Scientist: The target is a transcriptional regulator, possibly a single domain of it: MKPQTMEAATAARKLGIHLPAAPEEFRDRDISRTELDELTANPPEWLRTLRADGPHPRDVVSRKLGVSNSGLARGGVTEALTTAEIKALLVSTPQWLVVERATQAAVRAENARVKRRDADRAARARD

The starting minibinder is: SNYFGYPEAELRAFVRDLEERFPWASEYFSSEELFEAFLNALRNLGDLEAAKERMIDMLEKFGQ

Backbone model:
């Protein structure tokens, strides 16, 4: 049976880590499903440290800041950020972050309204 | 002292509530950093309850 493997970039995405910050023995090869499962179940020190401190990939950064990927780009954040850098932004709250967080809050509120409307319609239809 | 019409003691009491609700936050934020972030939220939103909700949401997302 051939081992199932994936690109290191795919494995990094699944682990929520920034591939360029991973050790050479991770980023320079294909990763087996068995190894991904082992990393997930028993994260080694480099993975625990990378997950705690970053640098974090931009999708993790946008989620932690509460902004969209587009909002992150509008704010001039084009690279991975460390946990310390994310914290600094959350403390200082620059104007672009205020604006982009407000945009995402409005999106979330509209999605919640639509979901509630659809649930109410479904409930009435069952009666 | 007083910030935006609210006693500082009241605002700092909320920061202590955040630290109790999110005990892991002290690994990343000092009490003064949380207080500064809260004052900024209050200034930007102009509403105490909205600023409190913003701080809770921020810590929930940071901790994910």
């Amino acid at each position: 049976m051939k081992p199932q493997t994936m690109e290191a970039a795919t494995a990094a995405r699944k682990l929520g880590i920034h591939l360029p910050a991973a050790p050479e023995e991770f980023r320079d090869r294909d990763i087996s499903r068995t190894e991904l499962d082992e990393l997930t179940a028993n994260p080694p020190e480099w993975l625990r440290t990378l997950r705690a401190d970053g640098p974090h990939p931009r999708d993790v950064v946008s989620r932690k800041l509460g902004v969209s990927n587009s909002g992150l780009a509008r704010g001039g954040v084009t690279e991975a950020l460390t946990t310390a850098e994310i914290k600094a932004l959350l403390v200082s709250t620059p104007q672009w972050l205020v604006v982009e967080r407000a945009t995402q809050a409005a999106v979330r509120a509209e999605n919640a309204r639509v979901k509630r409307r659809d649930a109410d319609r479904a409930a009435r239809a069952r009666d | 002292s007083n910030y935006f019409g609210y006693p500082e003691a009241e605002l700092r009491a909320f920061v202590r509530d955040l630290e109790e609700r999110f005990p892991w936050a002290s690994e990343y934020f000092s009490s003064e950093e949380l207080f500064e972030a809260f004052l900024n939220a209050l200034r930007n939103l102009g509403d105490l309850e909205a600023a409190k909700e913003r701080m809770i949401d921020m810590l929930e997302k940071f901790g994910q």

Nothing here is measured; every structure and outcome is a computed prediction.

Does swapping the binder's Phe29 to Tyr and Ala37 to Leu improve binding? Phe29 rests against target Lys87 and Val91, while Ala37 grazes target Leu90 and Val91.

Colleague: No, predicted binding is far worse, so the starting design remains our reference. No reliable bound arrangement emerges. The added bulk may crowd the interface, but neither swap can be blamed alone.

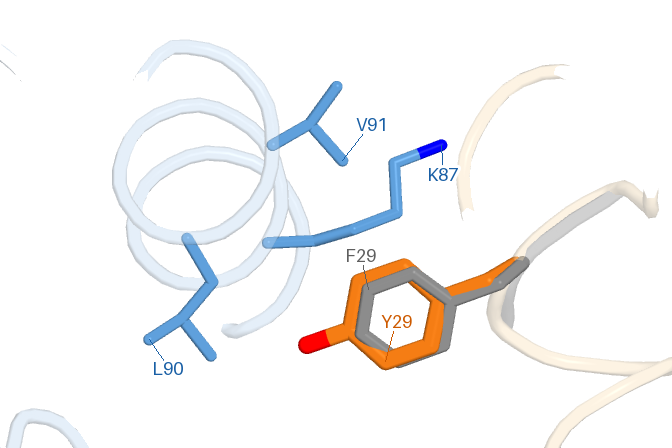
Binder Phe29 to Tyr, overlaid on the earlier pose, with the old side chain gray, the new one orange, and target Lys87, Leu90 and Val91 blue. The close-ups each come from a single predicted structure, whose polar contacts are dashed; the description keeps to bonds found in a majority of the models.

Scientist: Predict the consequence of Asn40 to Ser. This binder asparagine hydrogen-bonds to the target backbone at Val91 and Ser92, and both bonds to and lies against target Thr93.

Colleague: Probably weaker engagement. Serine only brushes Thr93, and binder Glu36 loses contact with Val91. Serine is likely too short to reproduce the amide's hydrogen bonds.

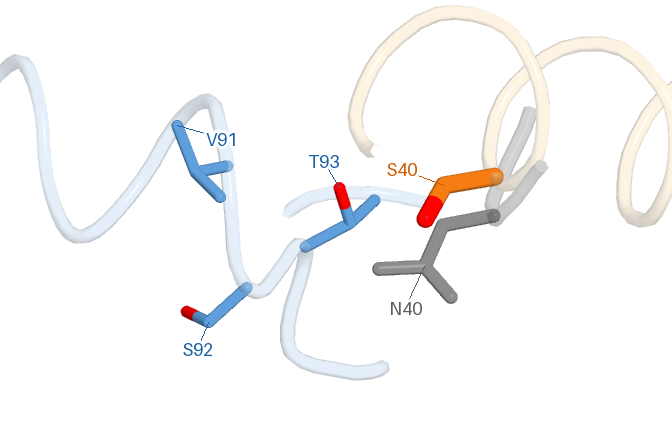
Binder Asn40 to Ser, beside target Val91, Ser92 and Thr93.

Scientist: Ala41 to Leu, in the binder's third helix, where alanine makes no lasting target contact: gain, loss, or wash?

Colleague: A predicted gain, and this becomes the reference. Leucine reaches target Thr93, probably filling unused space. Binder Asn44 gains a hydrogen bond to Thr93's backbone, while target Arg101 gains one to binder Arg54's backbone and a salt bridge with binder Asp57. Binder Phe62 does lose target Thr83.

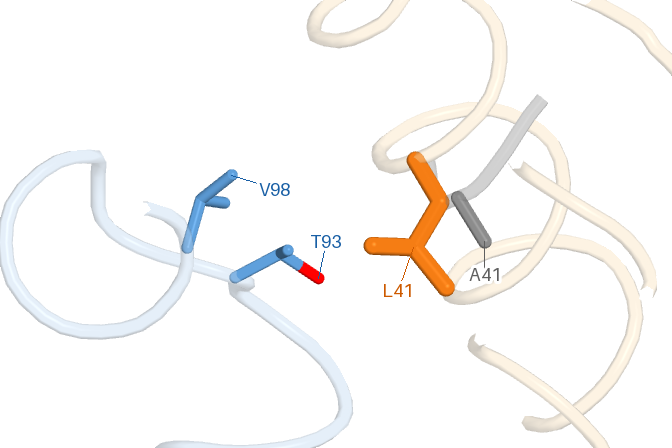
Binder Ala41 to Leu, with target Thr93 and Val98.

Scientist: Should Glu36 to Tyr bind worse than the reference? The binder's glutamate leans on target Val91.

Colleague: Yes, it is predicted to be far worse. The binder cannot be placed with confidence, so contacts offer no explanation. Perhaps the rigid ring does not fit where the flexible glutamate does.

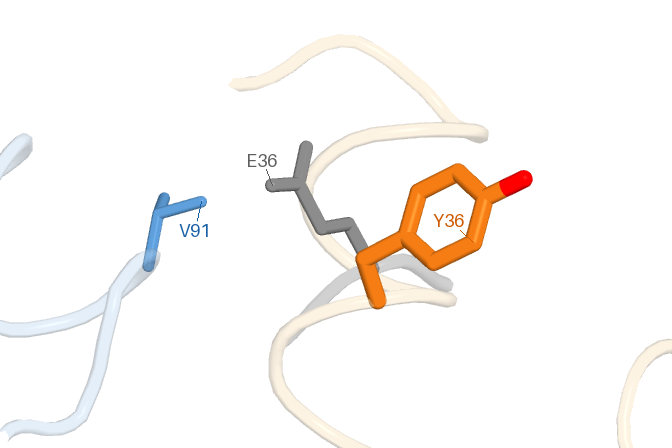
Binder Glu36 to Tyr, with target Val91.

Scientist: Is Asn40 to Leu predicted to strengthen or weaken binding? In the reference, binder Asn40 hydrogen-bonds to the backbone of target Val91.

Colleague: Predicted to weaken it greatly. Leucine touches target Thr93, but binder Asn44 loses its bond there and binder Glu36 leaves Val91, despite added contacts from the fourth helix. Leucine is close to asparagine in size, which suggests the polar amide is what matters.

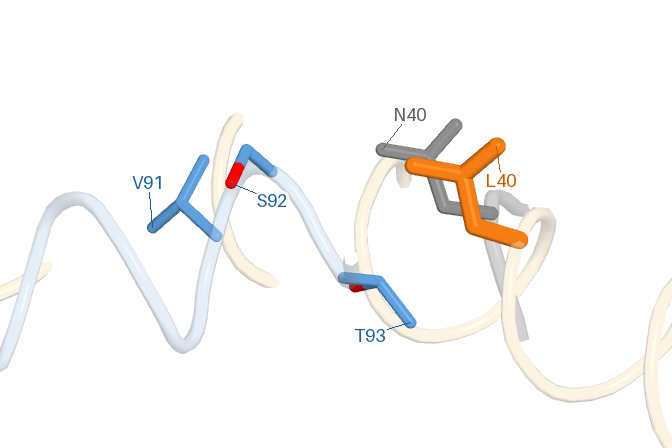
Binder Asn40 to Leu, near target Val91, Ser92 and Thr93.

Scientist: Does Arg54 to Ser, in the binder's fourth helix, improve binding? The arginine bonds to target Val98's backbone and touches target Ala102. Its own backbone bonds to target Arg101, whose positive charge lies close by.

Colleague: Yes, predicted binding goes up, making this the new reference. Serine keeps the backbone bond to Arg101 and adds a side-chain hydrogen bond to it. Binder Glu33 and Phe62 also regain contact with target Val91 and Thr83, respectively. The likely benefit is trading charge repulsion for a small polar partner.

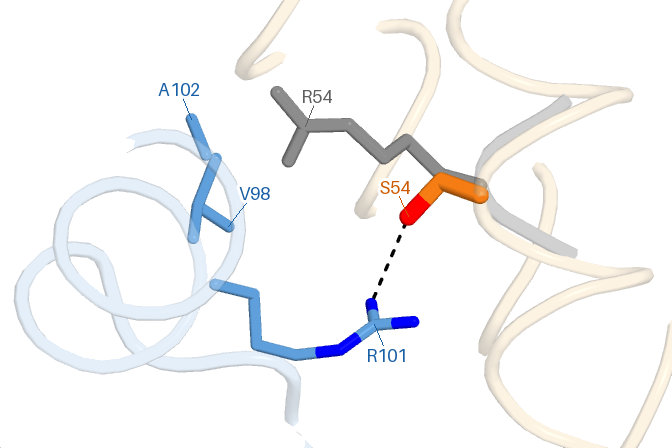
Binder Arg54 to Ser, with target Val98, Arg101 and Ala102.

Scientist: What should Phe29 to Glu do to engagement? The binder's ring sits in a loop, against target Lys87 and Val91.

Colleague: Engagement is expected to be much weaker, with no dependable placement of the binder. Although glutamate could in principle pair with lysine, this spot seems to need nonpolar surface against the valine and the lysine's carbon chain.

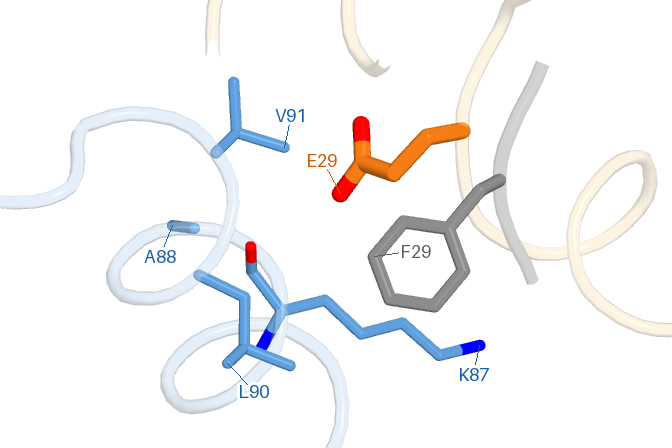
Binder Phe29 to Glu, with target Lys87, Ala88, Leu90 and Val91.

Scientist: Binder Phe62 to Leu plus Gln64 to Tyr: gain, loss, or wash? Phe62 nestles among target Thr83, Ile86, Lys87 and Leu90, and both binder residues bond through their backbones to target Lys64.

Colleague: A large predicted loss. Leucine keeps only Leu90, tyrosine finds no stable partner, and binder Tyr28 loses Thr83. Leucine probably underfills the ring's site, though the two swaps are not separated.

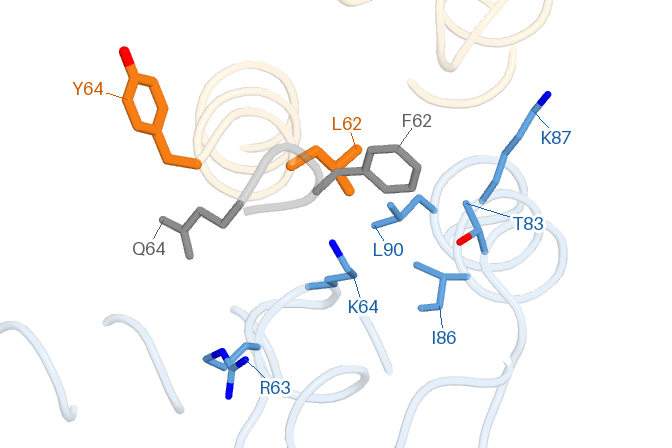
Binder Phe62 to Leu and Gln64 to Tyr, with target Lys64, Thr83, Ile86, Lys87 and Leu90.

Scientist: Should the Lys61 to Glu design bind worse than the reference? The binder's lysine touches target Gly66 and sits near the similarly charged target Arg108.

Colleague: No, it is predicted to be about the same, so the reference stays. Glutamate forms salt bridges with target Arg101 and Arg108, but binder Asp57 loses its bridge to Arg101 and binder Phe62 loses target Lys87. The gains and losses may cancel.

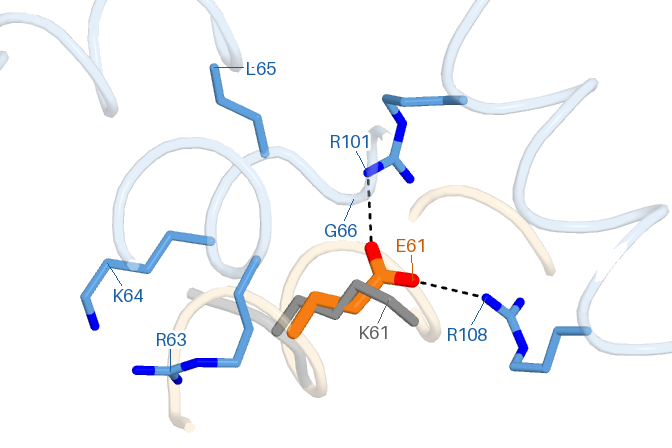
Binder Lys61 to Glu, with target Gly66, Arg101 and Arg108.

Scientist: Would Glu53 to Ala strengthen or weaken binding? This binder glutamate has no consistent contact with the target.

Colleague: Neither; predicted binding stays about the same, and the swap is not kept. Alanine makes no steady contact either, so the position probably contributes little to the interface.

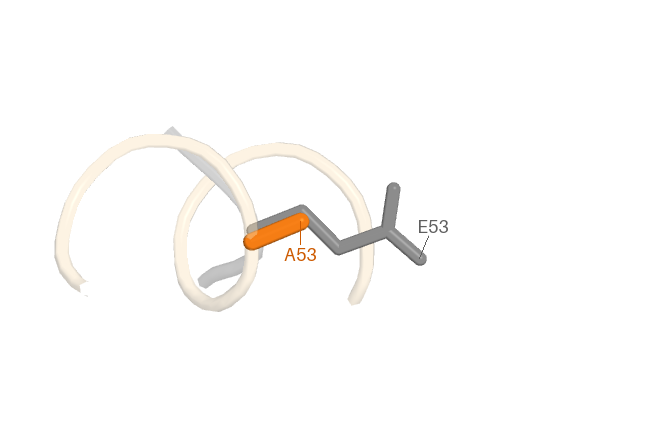
Binder Glu53 to Ala, with no target residue near enough to draw.

Scientist: Does Leu41 to Met make it bind better? The binder's leucine lies against target Thr93.

Colleague: No, modelled binding is worse. Methionine still touches Thr93, while binder Glu33 slips off target Val91. The contacts explain little, but branched leucine may fill this space more firmly than flexible methionine.

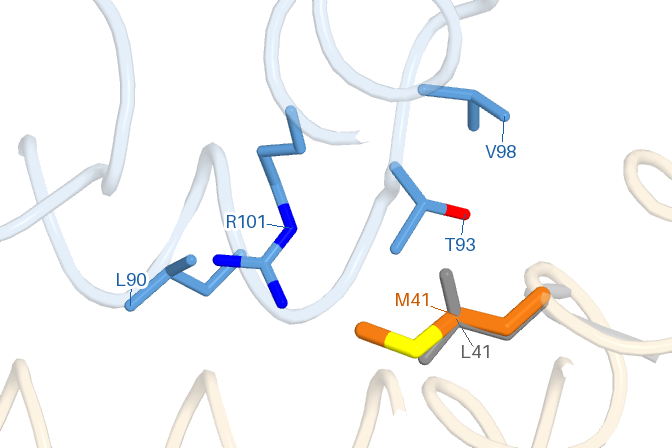
Binder Leu41 to Met, with target Leu90, Thr93, Val98 and Arg101.

Scientist: Predict the effect of Met58 to Ile, where the binder's methionine meets target Leu90.

Colleague: Probably no real change in engagement, so methionine stays. Isoleucine holds Leu90 and reaches target Arg101, but binder Glu33 loses target Val91 and binder Gln64 loses its bond to target Lys64. Either hydrophobic side chain seems adequate for covering Leu90.

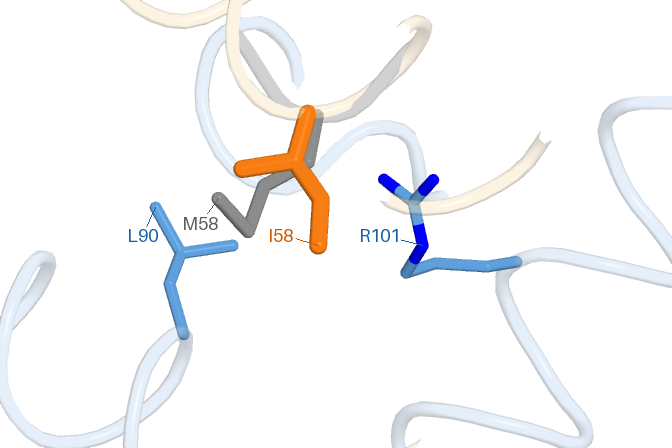
Binder Met58 to Ile, beside target Leu90 and Arg101.

Scientist: Gain, loss, or wash for binder Phe29 to Asp with Glu33 to Gln? Both original residues touch target Val91. Phe29 also lies along target Lys87, which forms a salt bridge with Glu33.

Colleague: A large computed loss. Aspartate hardly reaches Val91, and glutamine keeps that contact but lacks the salt bridge. Other contacts shift too, with binder Glu36 leaving Val91. Losing the ring and losing the charge pair could both contribute.

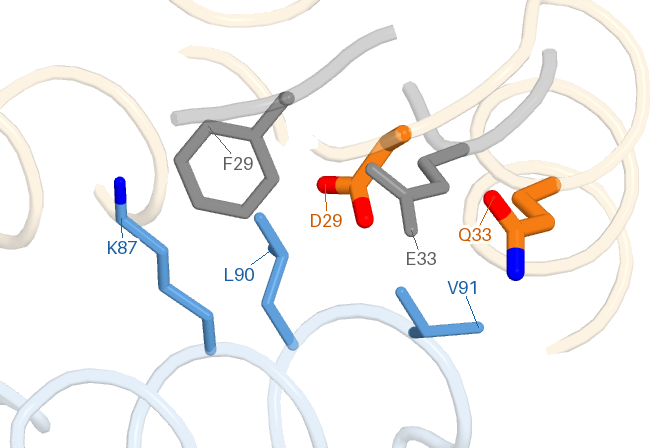
Binder Phe29 to Asp and Glu33 to Gln, with target Lys87, Leu90 and Val91.

Scientist: Should Phe29 to Met alone bind worse than the reference? Again, the binder's ring contacts target Lys87 and Val91.

Colleague: Yes, far worse in the prediction. Methionine touches the same residues, and Lys87 gains packing from binder Glu33 while losing it from binder Phe62. That hardly explains so large a drop. Plausibly the ring's flat, rigid shape matters as well as its hydrophobicity.

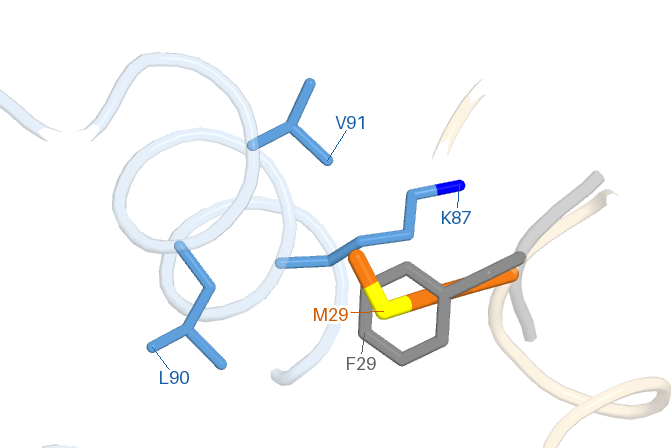
Binder Phe29 to Met, near target Lys87, Leu90 and Val91.

Scientist: Is Ala37 to Phe expected to strengthen or weaken binding? The binder's alanine now sits against target Val91.

Colleague: Expected to weaken it sharply. The ring reaches target Leu90 and Thr93, but binder Asn40 loses its bonds to the target backbone at Val91 and Ser92, and binder Glu36 loses Val91. The bulk probably wedges the third helix away.

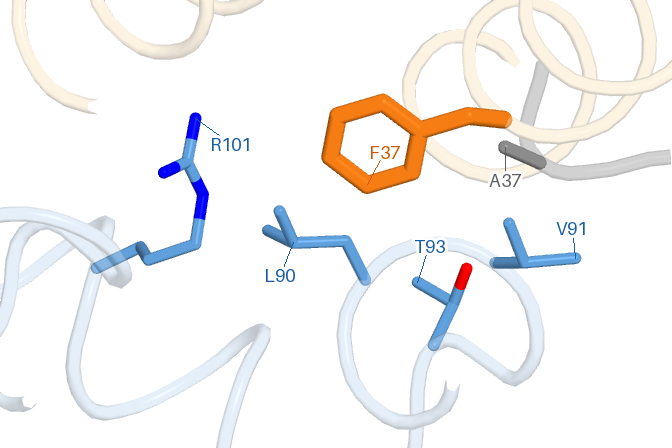
Binder Ala37 to Phe, with target Leu90, Val91, Thr93 and Arg101.

Scientist: Do binder Phe29 to Trp and Ser54 to Trp together improve binding? Phe29 covers target Lys87 and Val91, and Ser54 hydrogen-bonds to target Arg101.

Colleague: No, predicted binding is much worse. Trp29 trades Val91 for target Leu90, and Trp54 lies against Arg101 without the hydrogen bonds. Binder Asn40, Asn44 and Leu45 also lose interactions. Either large ring might displace the third helix.

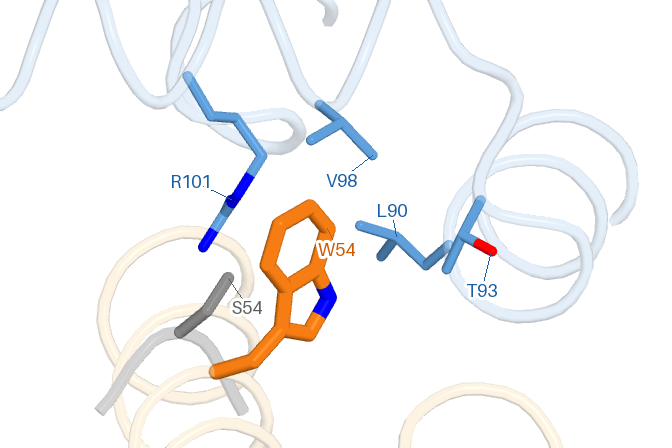
Binder Ser54 to Trp, with target Leu90, Thr93, Val98 and Arg101.

Scientist: Predict the consequence of binder Met55 to Ala with Lys61 to Phe. Met55 has no lasting target contact, while Lys61 touches target Gly66 near the positive charge of target Arg108.

Colleague: Probably stronger engagement, and both swaps enter the reference. Phe61 lies against Gly66 and Arg108, and the backbones of binder Phe62 and target Lys64 gain a hydrogen bond, though binder Glu33 and Ala37 lose target Val91. Ala55 stays out of contact. Replacing a repelling charge with a ring plausibly helps, but an indirect effect of Ala55 cannot be excluded.

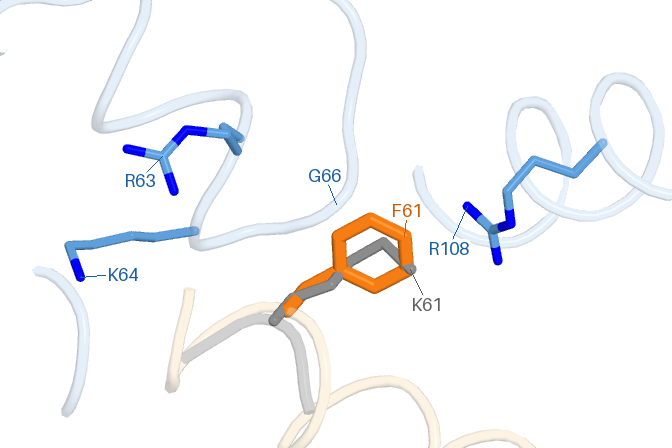
Binder Lys61 to Phe, with target Arg63, Lys64, Gly66 and Arg108.

Scientist: Binder Phe29 to Ile plus Gln64 to Leu: gain, loss, or wash? Phe29 meets target Lys87 and Val91, and Gln64's backbone bonds to target Lys64.

Colleague: A large predicted loss. Isoleucine retains only Val91 and leucine merely skims Lys64, although binder Ala37 regains Val91. Losing the ring is a likely cause, given the other position 29 designs, but Leu64 may share the blame.

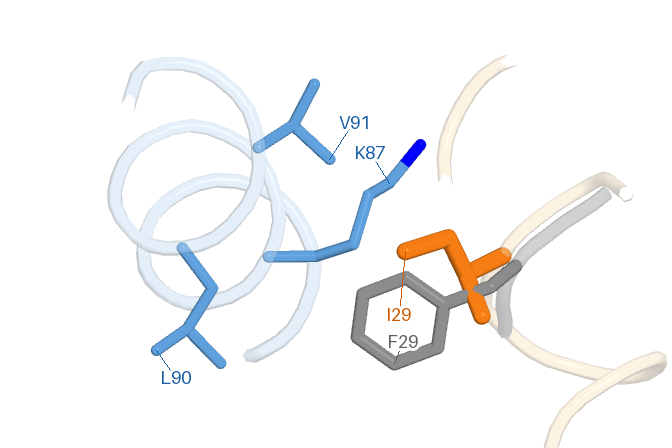
Binder Phe29 to Ile, beside target Lys87, Leu90 and Val91.

Scientist: Which design comes out best overall?

Colleague: The one carrying Ala41 to Leu, Arg54 to Ser, Met55 to Ala and Lys61 to Phe. It is predicted to bind far better than the start, with a confidently modelled interface. Its sequence is: SNYFGYPEAELRAFVRDLEERFPWASEYFSSEELFEAFLNLLRNLGDLEAAKESAIDMLEFFGQ

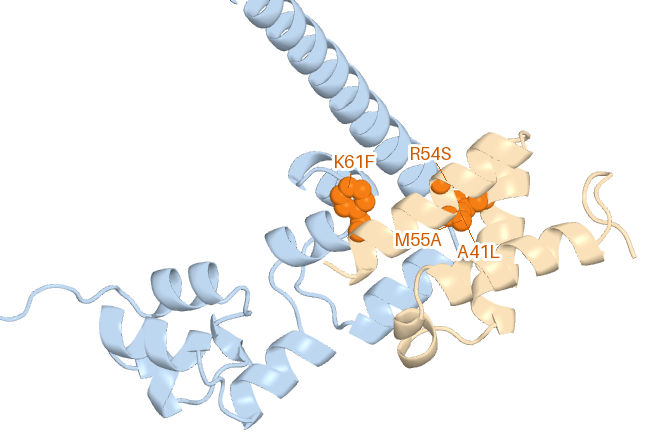
The whole final complex, with the target pale blue, the binder pale orange, and side chains that differ from the start as orange spheres.

Scientist: What does this target want from a binder?

Colleague: The predictions favor phenylalanines at binder positions 29 and 62, covering the target helix from Thr83 to Val91. Every design replacing either fares far worse, although Phe62 is never swapped alone. Nearby, binder Glu33 pairs with target Lys87, and methionine or isoleucine at 58 covers target Leu90.

On the binder's third helix, they favor glutamate at 36, a small alanine at 37, asparagine at 40 to bond with the target backbone, and leucine at 41 against target Thr93. Facing target Arg101 and Arg108, they favor a small polar serine at 54, acidic Asp57, and phenylalanine at 61, seen only alongside Ala55.

They argue against positive charge beside those arginines, bulky rings at 36 or 37, and new contacts that cost Asn40 its hydrogen bonds.